# A nanobody against a Eubacteriales nucleotidyltransferase domain protein

The starting design is a 125-residue nanobody (VHH) set against a nucleotidyltransferase domain-containing protein from Eubacteriales. The structures and binding effects described here may be plausible, but all are computed and none is measured.

Target: MHSNKLVGDGKLDPLLEELKNELQKVYGSHLRSIILFGSYARGDYDPESDIDIMVLVDLDDAGQRQFSNALVEKVADIFIKYGVLISVIDSNYKDFNSRASYVPFYKNVIREGVVVYAV

Starting design: QVQLVESGGGSVQAGGSLRLSCAASGQGSSILLLGWFRQAPGKEREGVAALTYSSGRTYYADSVKGRFTVSLDNAKNTVYLQMNSLKPEDTALYYCAALVKLSSSDGGHRLTVYWGQGTQVTVSA

Predicted structure:
Amino acid sequence: MHSNKLVGDGKLDPLLEELKNELQKVYGSHLRSIILFGSYARGDYDPESDIDIMVLVDLDDAGQRQFSNALVEKVADIFIKYGVLISVIDSNYKDFNSRASYVPFYKNVIREGVVVYAV
Amino acid sequence: QVQLVESGGGSVQAGGSLRLSCAASGQGSSILLLGWFRQAPGKEREGVAALTYSSGRTYYADSVKGRFTVSLDNAKNTVYLQMNSLKPEDTALYYCAALVKLSSSDGGHRLTVYWGQGTQVTVSA
Repeated sequence: MHSNKLVGDGKLDPLLEELKNELQKVYGSHLRSIILFGSYARGDYDPESDIDIMVLVDLDDAGQRQFSNALVEKVADIFIKYGVLISVIDSNYKDFNSRASYVPFYKNVIREGVVVYAV
Repeated sequence: QVQLVESGGGSVQAGGSLRLSCAASGQGSSILLLGWFRQAPGKEREGVAALTYSSGRTYYADSVKGRFTVSLDNAKNTVYLQMNSLKPEDTALYYCAALVKLSSSDGGHRLTVYWGQGTQVTVSA
């Protein structure tokens, strides 16, 4: 995974940059990573494909719920501005990393993902 | 999983009105947002309007502000798009989309998008 990989011949860059900035406003220091995965990360997307985003935060379940409405509002803002709905998964950073070796979905995110943001 | 059924499309003269409906159904799902997209021939699909379930906040594309209104009937899980002062450039296939929270074993959020089949709106000059 590397953050300098071009996605969609660079056409997603403005959306991904805005997403990065808006999620930093939502989560602040709790934000650990933003990973693009799925068909856009693999390069096999089509016009019907959603943009798949994994958001890793150092928040437990209760903390994630606290930010849930703010996350939805940012997805809605991007929906209106870019005409695109983003499929977002948020997960605990430590839980994701500790299970990535044996949870098939997490292994795929690690294998194919493009890092949009990491700290 | 969520199913979305659009209705209310049709033909109308410029200046006229139409009301679209999007009924959502499904098992074990929490709908967070319902929205409308449209696609005209030869153009990319674009967002038109959306409404969040939690806050009731509404969103509109600049091209439709003041003419279109989105509203929710929470009891029926149905969102409406009232389209007034229609213009030929509003001619498009209109799609409903839902942002849905699915259960996660680790307590996190899994947000995904479901799409309807679309309903045609045609506005003649």

Numbering is sequential along each chain and follows no antibody scheme. The binder's CDR1 and CDR2 rest on the target helix spanning Asn69 to Ile80, while CDR3 follows the target's Leu85–Asp90 stretch and reaches its Arg99. From the framework, Phe37 lies against target Phe79 and Leu85, Arg45 pairs with target Glu48, and Trp115 hydrogen-bonds to target Asp50.

Substitutions are always in the binder. Each variant is compared with the parent sequence, the best design up to that point.

## CDR2 and the flanks of CDR3

In CDR2, Arg57 forms salt bridges with target Glu73 and Asp77. Tyr59 hydrogen-bonds to that glutamate and rests on target Ala76 and Ile80. Is the R57D/Y59N variant predicted to bind more strongly?

Result: No, it appears comparable, and the parent stays. Asp57 has no stable contact, and Asn59 only grazes target Ile80. The lost interactions may be worth little because water competes for exposed polar groups.

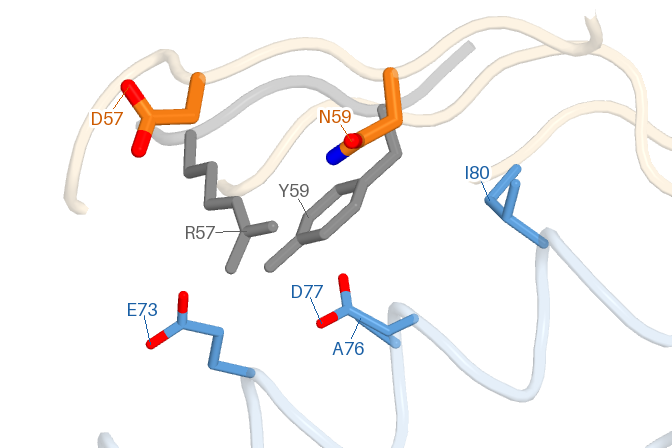
R57D/Y59N beside target Glu73, Ala76, Asp77 and Ile80, with old side chains gray, new ones orange and target residues blue. These views use one predicted model apiece and draw its polar contacts as dashes; the discussion ignores those that don't recur across predictions.

Leu99, in CDR3, sits against target Val75. True or false: with L99K, the binder is no longer predicted to bind as well as the parent.

Result: True, it is predicted to bind far less well, and the lysine is dropped. No reliable pose emerges. Burying a charge against a hydrophobic surface is a likely cause.

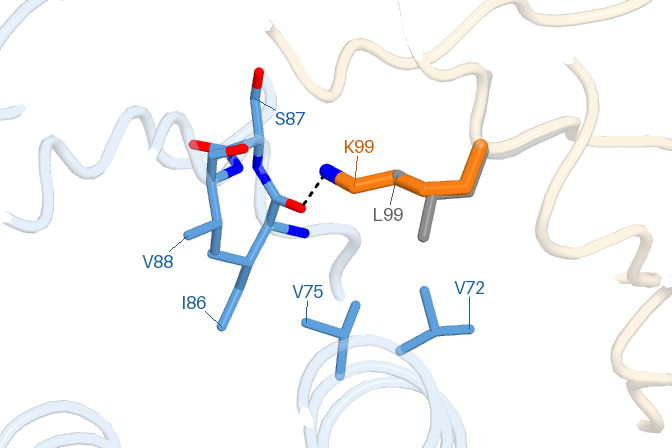
L99K with target Val72, Val75, Ile86, Ser87 and Val88.

Further along CDR3, Leu111 touches target Leu71 and Val88, and its backbone hydrogen-bonds to target Ser87 and Val88. Is L111I predicted to be favourable or unfavourable?

Result: Neither; it looks neutral and is not kept. Ile111 lies on target Val72 and Val75 instead. Binder His109 trades its backbone pairing with target Asp90 for another hydrogen bond to it, and binder Arg45 loses its salt bridge. One hydrophobic fit seems to replace another.

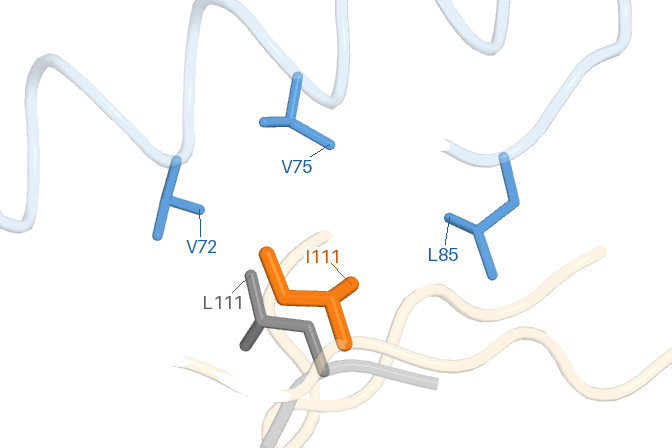
L111I near target Val72, Val75 and Leu85, with the old binder overlaid on the new pose.

Back in CDR2, Arg57 pairs with target Glu73 and Asp77. Could R57Y cost the binder some of its predicted grip?

Result: No, the modelled grip stays about as before, and so does the parent. The pose shifts, and Tyr57 just brushes target Asp77. As with aspartate here, the positive charge appears dispensable.

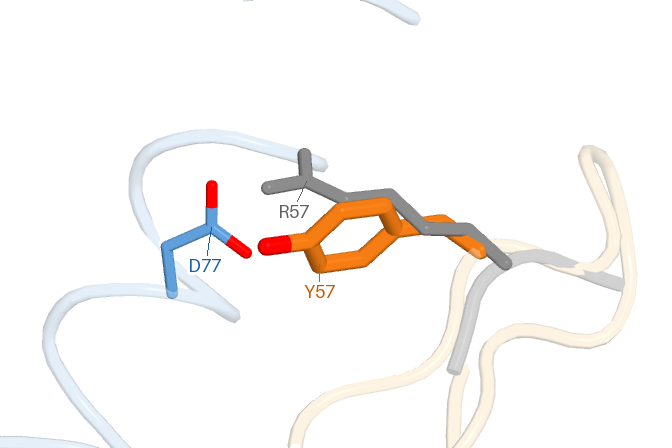
R57Y near target Asp77, with the old binder overlaid on the new pose.

## The three loops around the interface

Gly35 in CDR1 has no lasting target contact, while Asp106 in CDR3 forms a salt bridge with target Arg99. Is there any predicted benefit from G35H/D106T?

Result: No predicted benefit and no harm, so neither is kept. His35 reaches target Phe79, and Thr106 hardly meets target Arg99. A gain may offset a loss, or both may matter little.

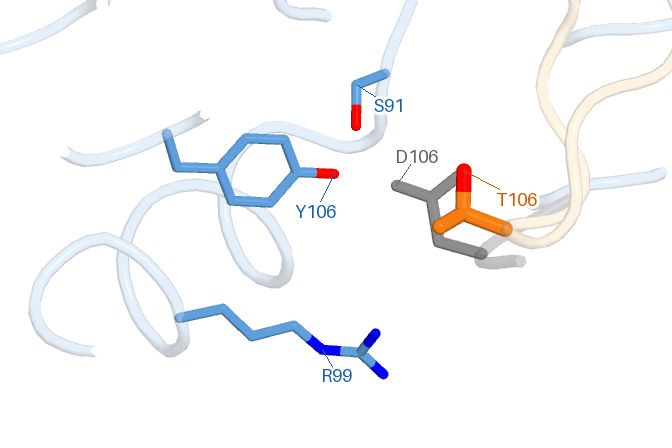
D106T with target Ser91, Arg99 and Tyr106.

In CDR2, Ser54 skims target Asn69 and Ser55 hydrogen-bonds to target Glu73. Is the design predicted to be a worse binder after S54Y/S55T?

Result: No, it is predicted to bind about the same, and the parent stands. Tyr54 settles on target Asn69, Thr55 loses the hydrogen bond, and the Arg45 salt bridge disappears. This polar edge seems to tolerate the extra bulk without rewarding it.

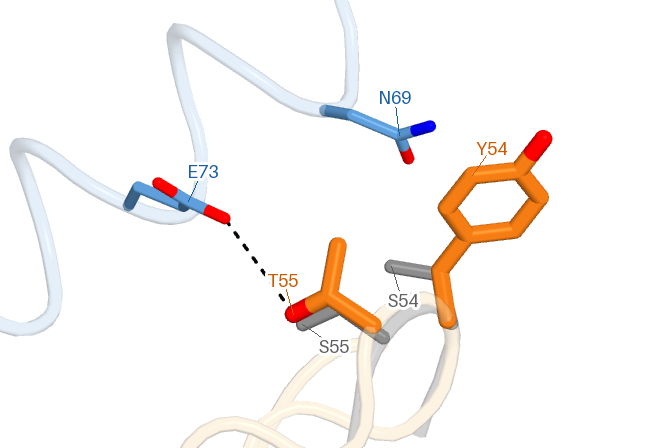
S54Y/S55T beside target Asn69 and Glu73.

In CDR3, Asp106 pairs with target Arg99, while His109 touches target Arg65 and hydrogen-bonds through its backbone to target Asp90. Is the D106P/H109Y variant predicted to bind more strongly?

Result: No, it appears comparable and is set aside. Pro106 makes no stable contact, and Tyr109 lies against target Leu71. New hydrophobic contact may compensate for the lost polar bonds.

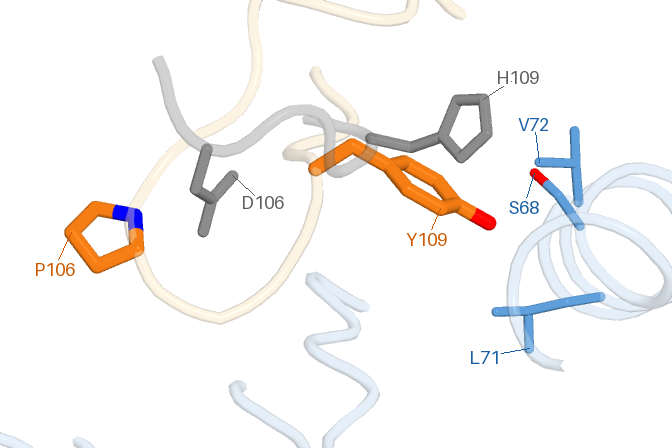
D106P/H109Y with target Ser68, Leu71 and Val72, the old binder overlaid on the new pose.

Alongside Asp106 and its salt bridge to target Arg99, CDR3 rests Arg110 on target Ile89. True or false: with D106W/R110Y, the binder is no longer predicted to bind as well as the parent.

Result: False; it is predicted to bind far better and becomes the parent. Trp106 nestles against target Val103, Phe105 and Tyr106, with a backbone hydrogen bond to target Arg99. Tyr110 keeps the Ile89 contact, and binder His109 gains a hydrogen bond to target Asp61. Covering a hydrophobic patch plausibly helps, though this variant cannot separate the two substitutions.

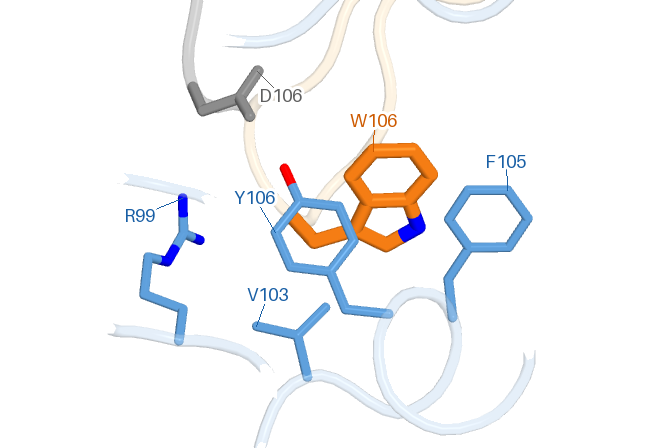
D106W among target Arg99, Val103, Phe105 and Tyr106, with the old binder overlaid on the new pose.

Leu33 in CDR1 touches target Ala76, and Ser54 in CDR2 now hydrogen-bonds to target Asn69. Is L33F/S54G predicted to be favourable or unfavourable?

Result: Unfavourable in the prediction, so both are dropped. Phe33 spreads over target Ala76, Phe79 and Ile80, and Gly54 loses contact. Binder Trp106 also lets go of target Arg99 and Val103. The larger ring may unsettle the fit, but the missing serine could equally be responsible.

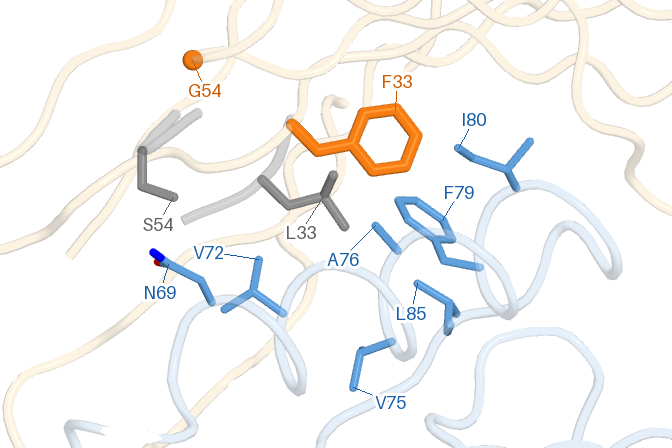
L33F/S54G along target Asn69, Val72, Ala76, Phe79 and Ile80.

Trp106 covers target Val103, Phe105 and Tyr106, and its backbone bonds to target Arg99. Could W106D cost the binder some of its predicted grip?

Result: Yes, the modelled grip loosens, and tryptophan stays. Asp106 only grazes target Arg99, and binder His109 loses its bond to target Asp61. With Tyr110 unchanged, this isolates a contribution from tryptophan in this parent, probably through hydrophobic packing.

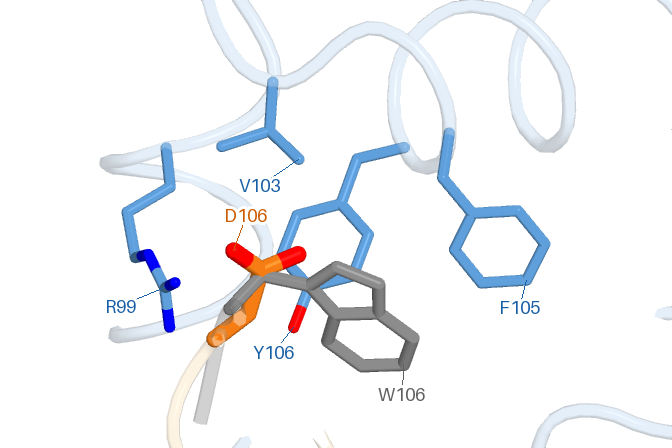
W106D with target Arg99, Val103, Phe105 and Tyr106.

## CDR3 along the target's Leu85–Ile89 stretch

Leu111 rests on target Val88 and makes backbone hydrogen bonds to it and to target Ser87. Is there any predicted benefit from L111G?

Result: Yes, a predicted benefit, and glycine enters the parent. Gly111 keeps only the bond to target Ser87. Binder Thr52 gains contact with target Val72, while binder Leu99 leaves target Val75. Glycine's small size and backbone freedom may let the loops seat better than leucine or isoleucine allows.

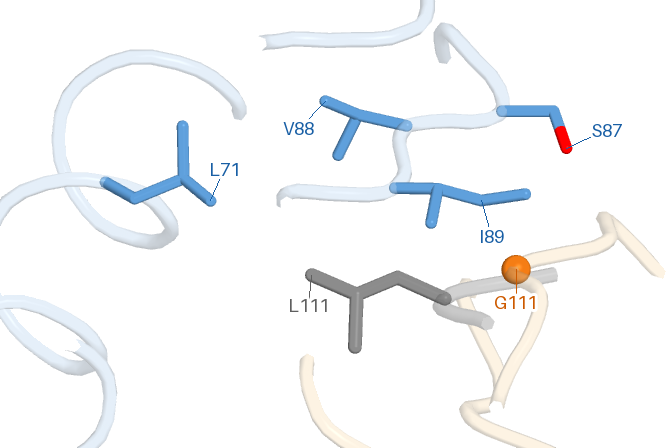
L111G beside target Leu71, Ser87, Val88 and Ile89.

Val113, near the end of CDR3, lies against target Leu85 and Ser87. Is the design predicted to be a worse binder after V113F?

Result: Yes, it is predicted to bind worse, and valine stays. Phe113 still touches target Leu85, but the Gly111 backbone bond moves from target Ser87 to Val88. Binder Leu33 and Thr52 lose contact with target Val75 and Val72, respectively. The ring may be too bulky here.

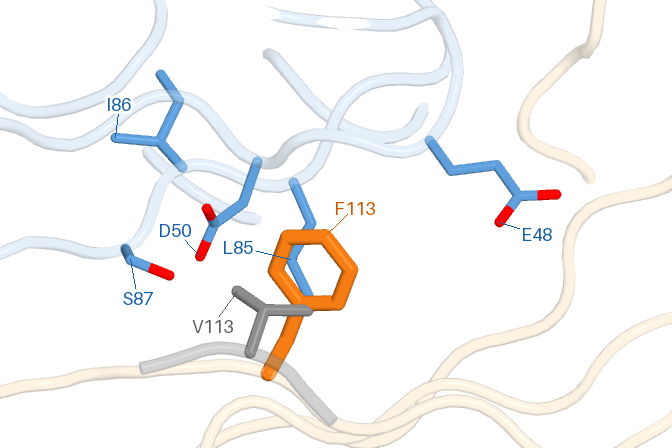
V113F with target Asp50, Leu85, Ile86 and Ser87.

Tyr110 now makes only glancing contact with target Ile89 and Phe105. Is the Y110R variant predicted to bind more strongly?

Result: No, it appears comparable, so tyrosine stays. Arg110 lies on target Phe105, a reasonable partner for its long, flat-ended side chain. An aromatic residue seems unnecessary here.

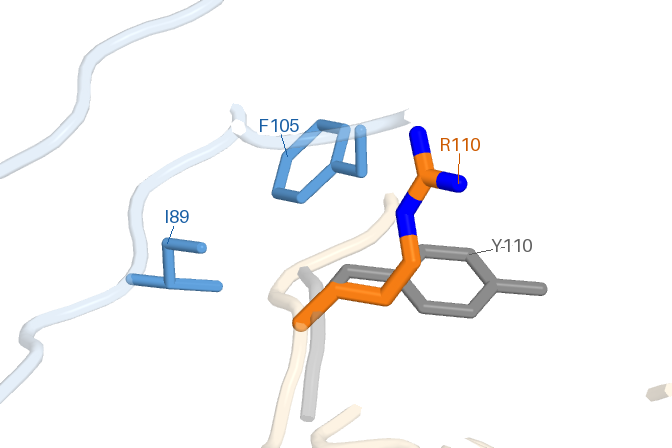
Y110R beside target Ile89 and Phe105.

Leu33 in CDR1 now touches target Val75, Ala76 and Leu85, while the Gly111 backbone bonds to target Ser87. True or false: with L33P/G111L, the binder is no longer predicted to bind as well as the parent.

Result: True, it is predicted to bind far less well, and neither is kept. In a different pose, Pro33 has no stable contact, while Leu111 meets target Leu71, Val72, Val75 and Val88. Undoing L111G probably costs something, and proline may add to that by removing hydrophobic contact and constraining CDR1.

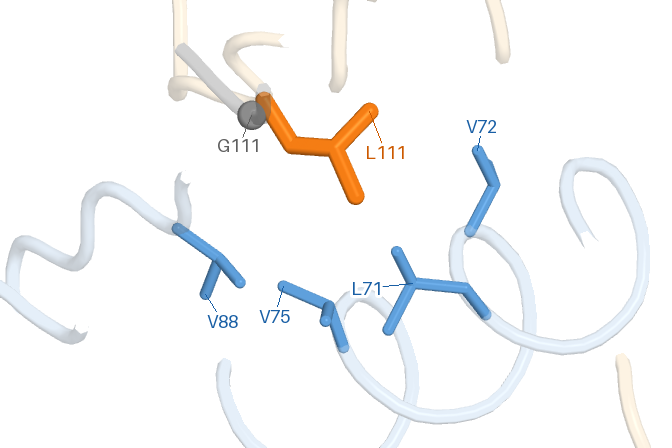
G111L among target Leu71, Val72, Val75 and Val88, with the old binder overlaid on the new pose.

## CDR3 and its neighbouring contacts

Trp106 touches target Val103 and Phe105 and bonds through its backbone to target Arg99. Tyr110 skims target Ile89 and Phe105. Is W106D/Y110R predicted to be favourable or unfavourable?

Result: Favourable in the prediction, and both are carried forward. Asp106 retains the Arg99 bond and Val103 contact, Arg110 rests on target Phe105, and binder His109 gains a backbone hydrogen bond to target Tyr106. W106D was harmful beside Tyr110 and Leu111, so its effect appears to depend on its neighbours. With Gly111, the loop may fit this patch without a large ring.

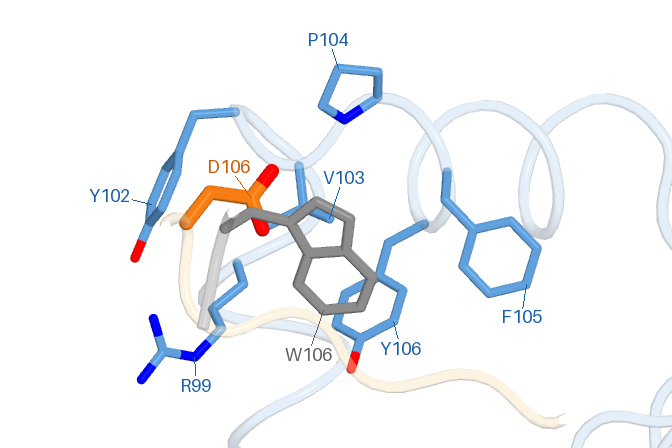
W106D with target Arg99, Tyr102, Val103, Phe105 and Tyr106.

In CDR3, Gly108 brushes target Val103 and Tyr106, and the His109 backbone bonds to that tyrosine. Could G108V/H109Y cost the binder some of its predicted grip?

Result: Yes, the modelled grip loosens greatly, and the parent stands. The pose changes, putting Val108 on target Ile89 and Tyr109 on target Val72 and Val75, with a backbone bond to target Val88. The loop may need glycine's flexibility, though Tyr109, tolerated in an earlier setting, could also be responsible.

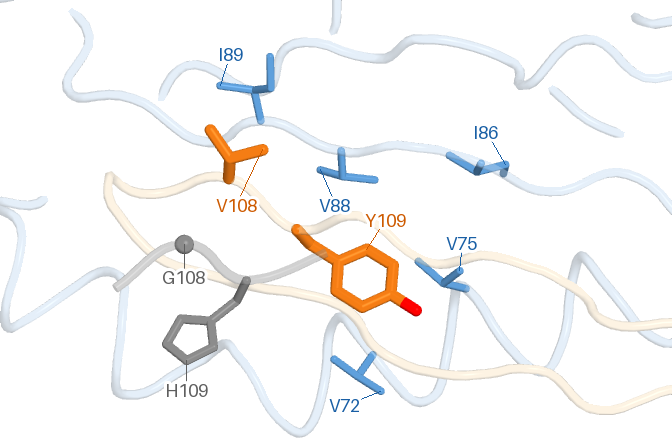
G108V/H109Y near target Val72, Val75, Val88 and Ile89, with the old binder overlaid on the new pose.

Val113 touches target Leu85 and Ser87 and now has a backbone hydrogen bond to that serine. Is there any predicted benefit from V113F in this parent?

Result: None. It is a predicted liability and is dropped. Phe113 keeps the bond and reaches target Val75, Leu85 and Ile86, but binder Leu33, Thr52 and Leu99 each lose contact with part of the target. Again, the ring seems to crowd out its neighbours.

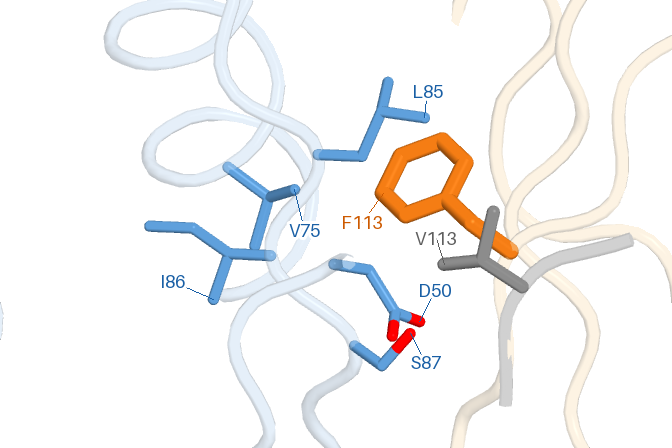
V113F with target Val75, Leu85, Ile86 and Ser87.

Ser54 in CDR2 hydrogen-bonds to target Asn69. Asp106 in CDR3 touches target Val103 and bonds through its backbone to target Arg99. Is the design predicted to be a worse binder after S54A/D106P?

Result: Yes, it is predicted to bind worse, and neither is kept. Ala54 lacks the hydroxyl and only grazes target Asn69. Pro106 keeps the backbone bond but leaves target Val103. Either loss could explain the decline.

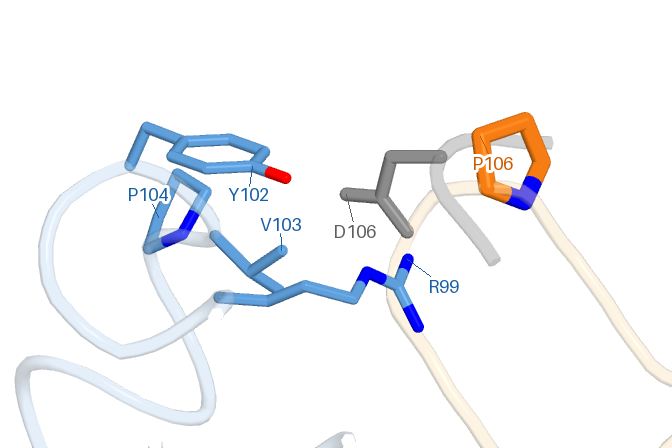
D106P with target Arg99, Tyr102, Val103 and Pro104.

## What the target wants

The best design overall: QVQLVESGGGSVQAGGSLRLSCAASGQGSSILLLGWFRQAPGKEREGVAALTYSSGRTYYADSVKGRFTVSLDNAKNTVYLQMNSLKPEDTALYYCAALVKLSSSDGGHRGTVYWGQGTQVTVSA

It is predicted to bind far better than the start, with a confidently modelled interface. Because positions 106 and 110 return to their original residues, the only difference is L111G.

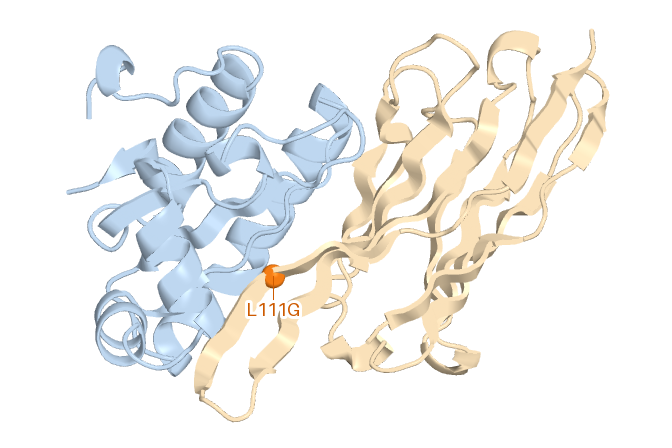
The whole final complex, with the target pale blue, the binder pale orange and the position that differs from the start shown as orange spheres.

The predictions favor a snug hydrophobic centre. Binder Leu32, Leu33, Phe37, Ala50 and Thr52 together cover target Val72, Val75, Ala76, Phe79 and Leu85, although only Leu33 among them is varied. Along the target's Leu85–Ile89 stretch, the predictions favor an uncharged leucine at binder position 99, glycine at 111 and a compact valine at 113.

With Gly111 present, the binder's Asp106 and Arg110 are the preferred pair for target Arg99, Val103 and Phe105. Trp106 helps in the Leu111 setting. Ser54 and its hydrogen bond to target Asn69 are worth keeping, on evidence from paired substitutions only, while position 57 appears to need no positive charge in the starting design.

The predictions argue against lysine at binder position 99 and phenylalanine at 113. Less specifically, they warn against phenylalanine or proline at 33 and against changing Gly108 and His109 together. On this target, the computed fit of the loops as a whole appears to matter more than the contacts any one side chain can add.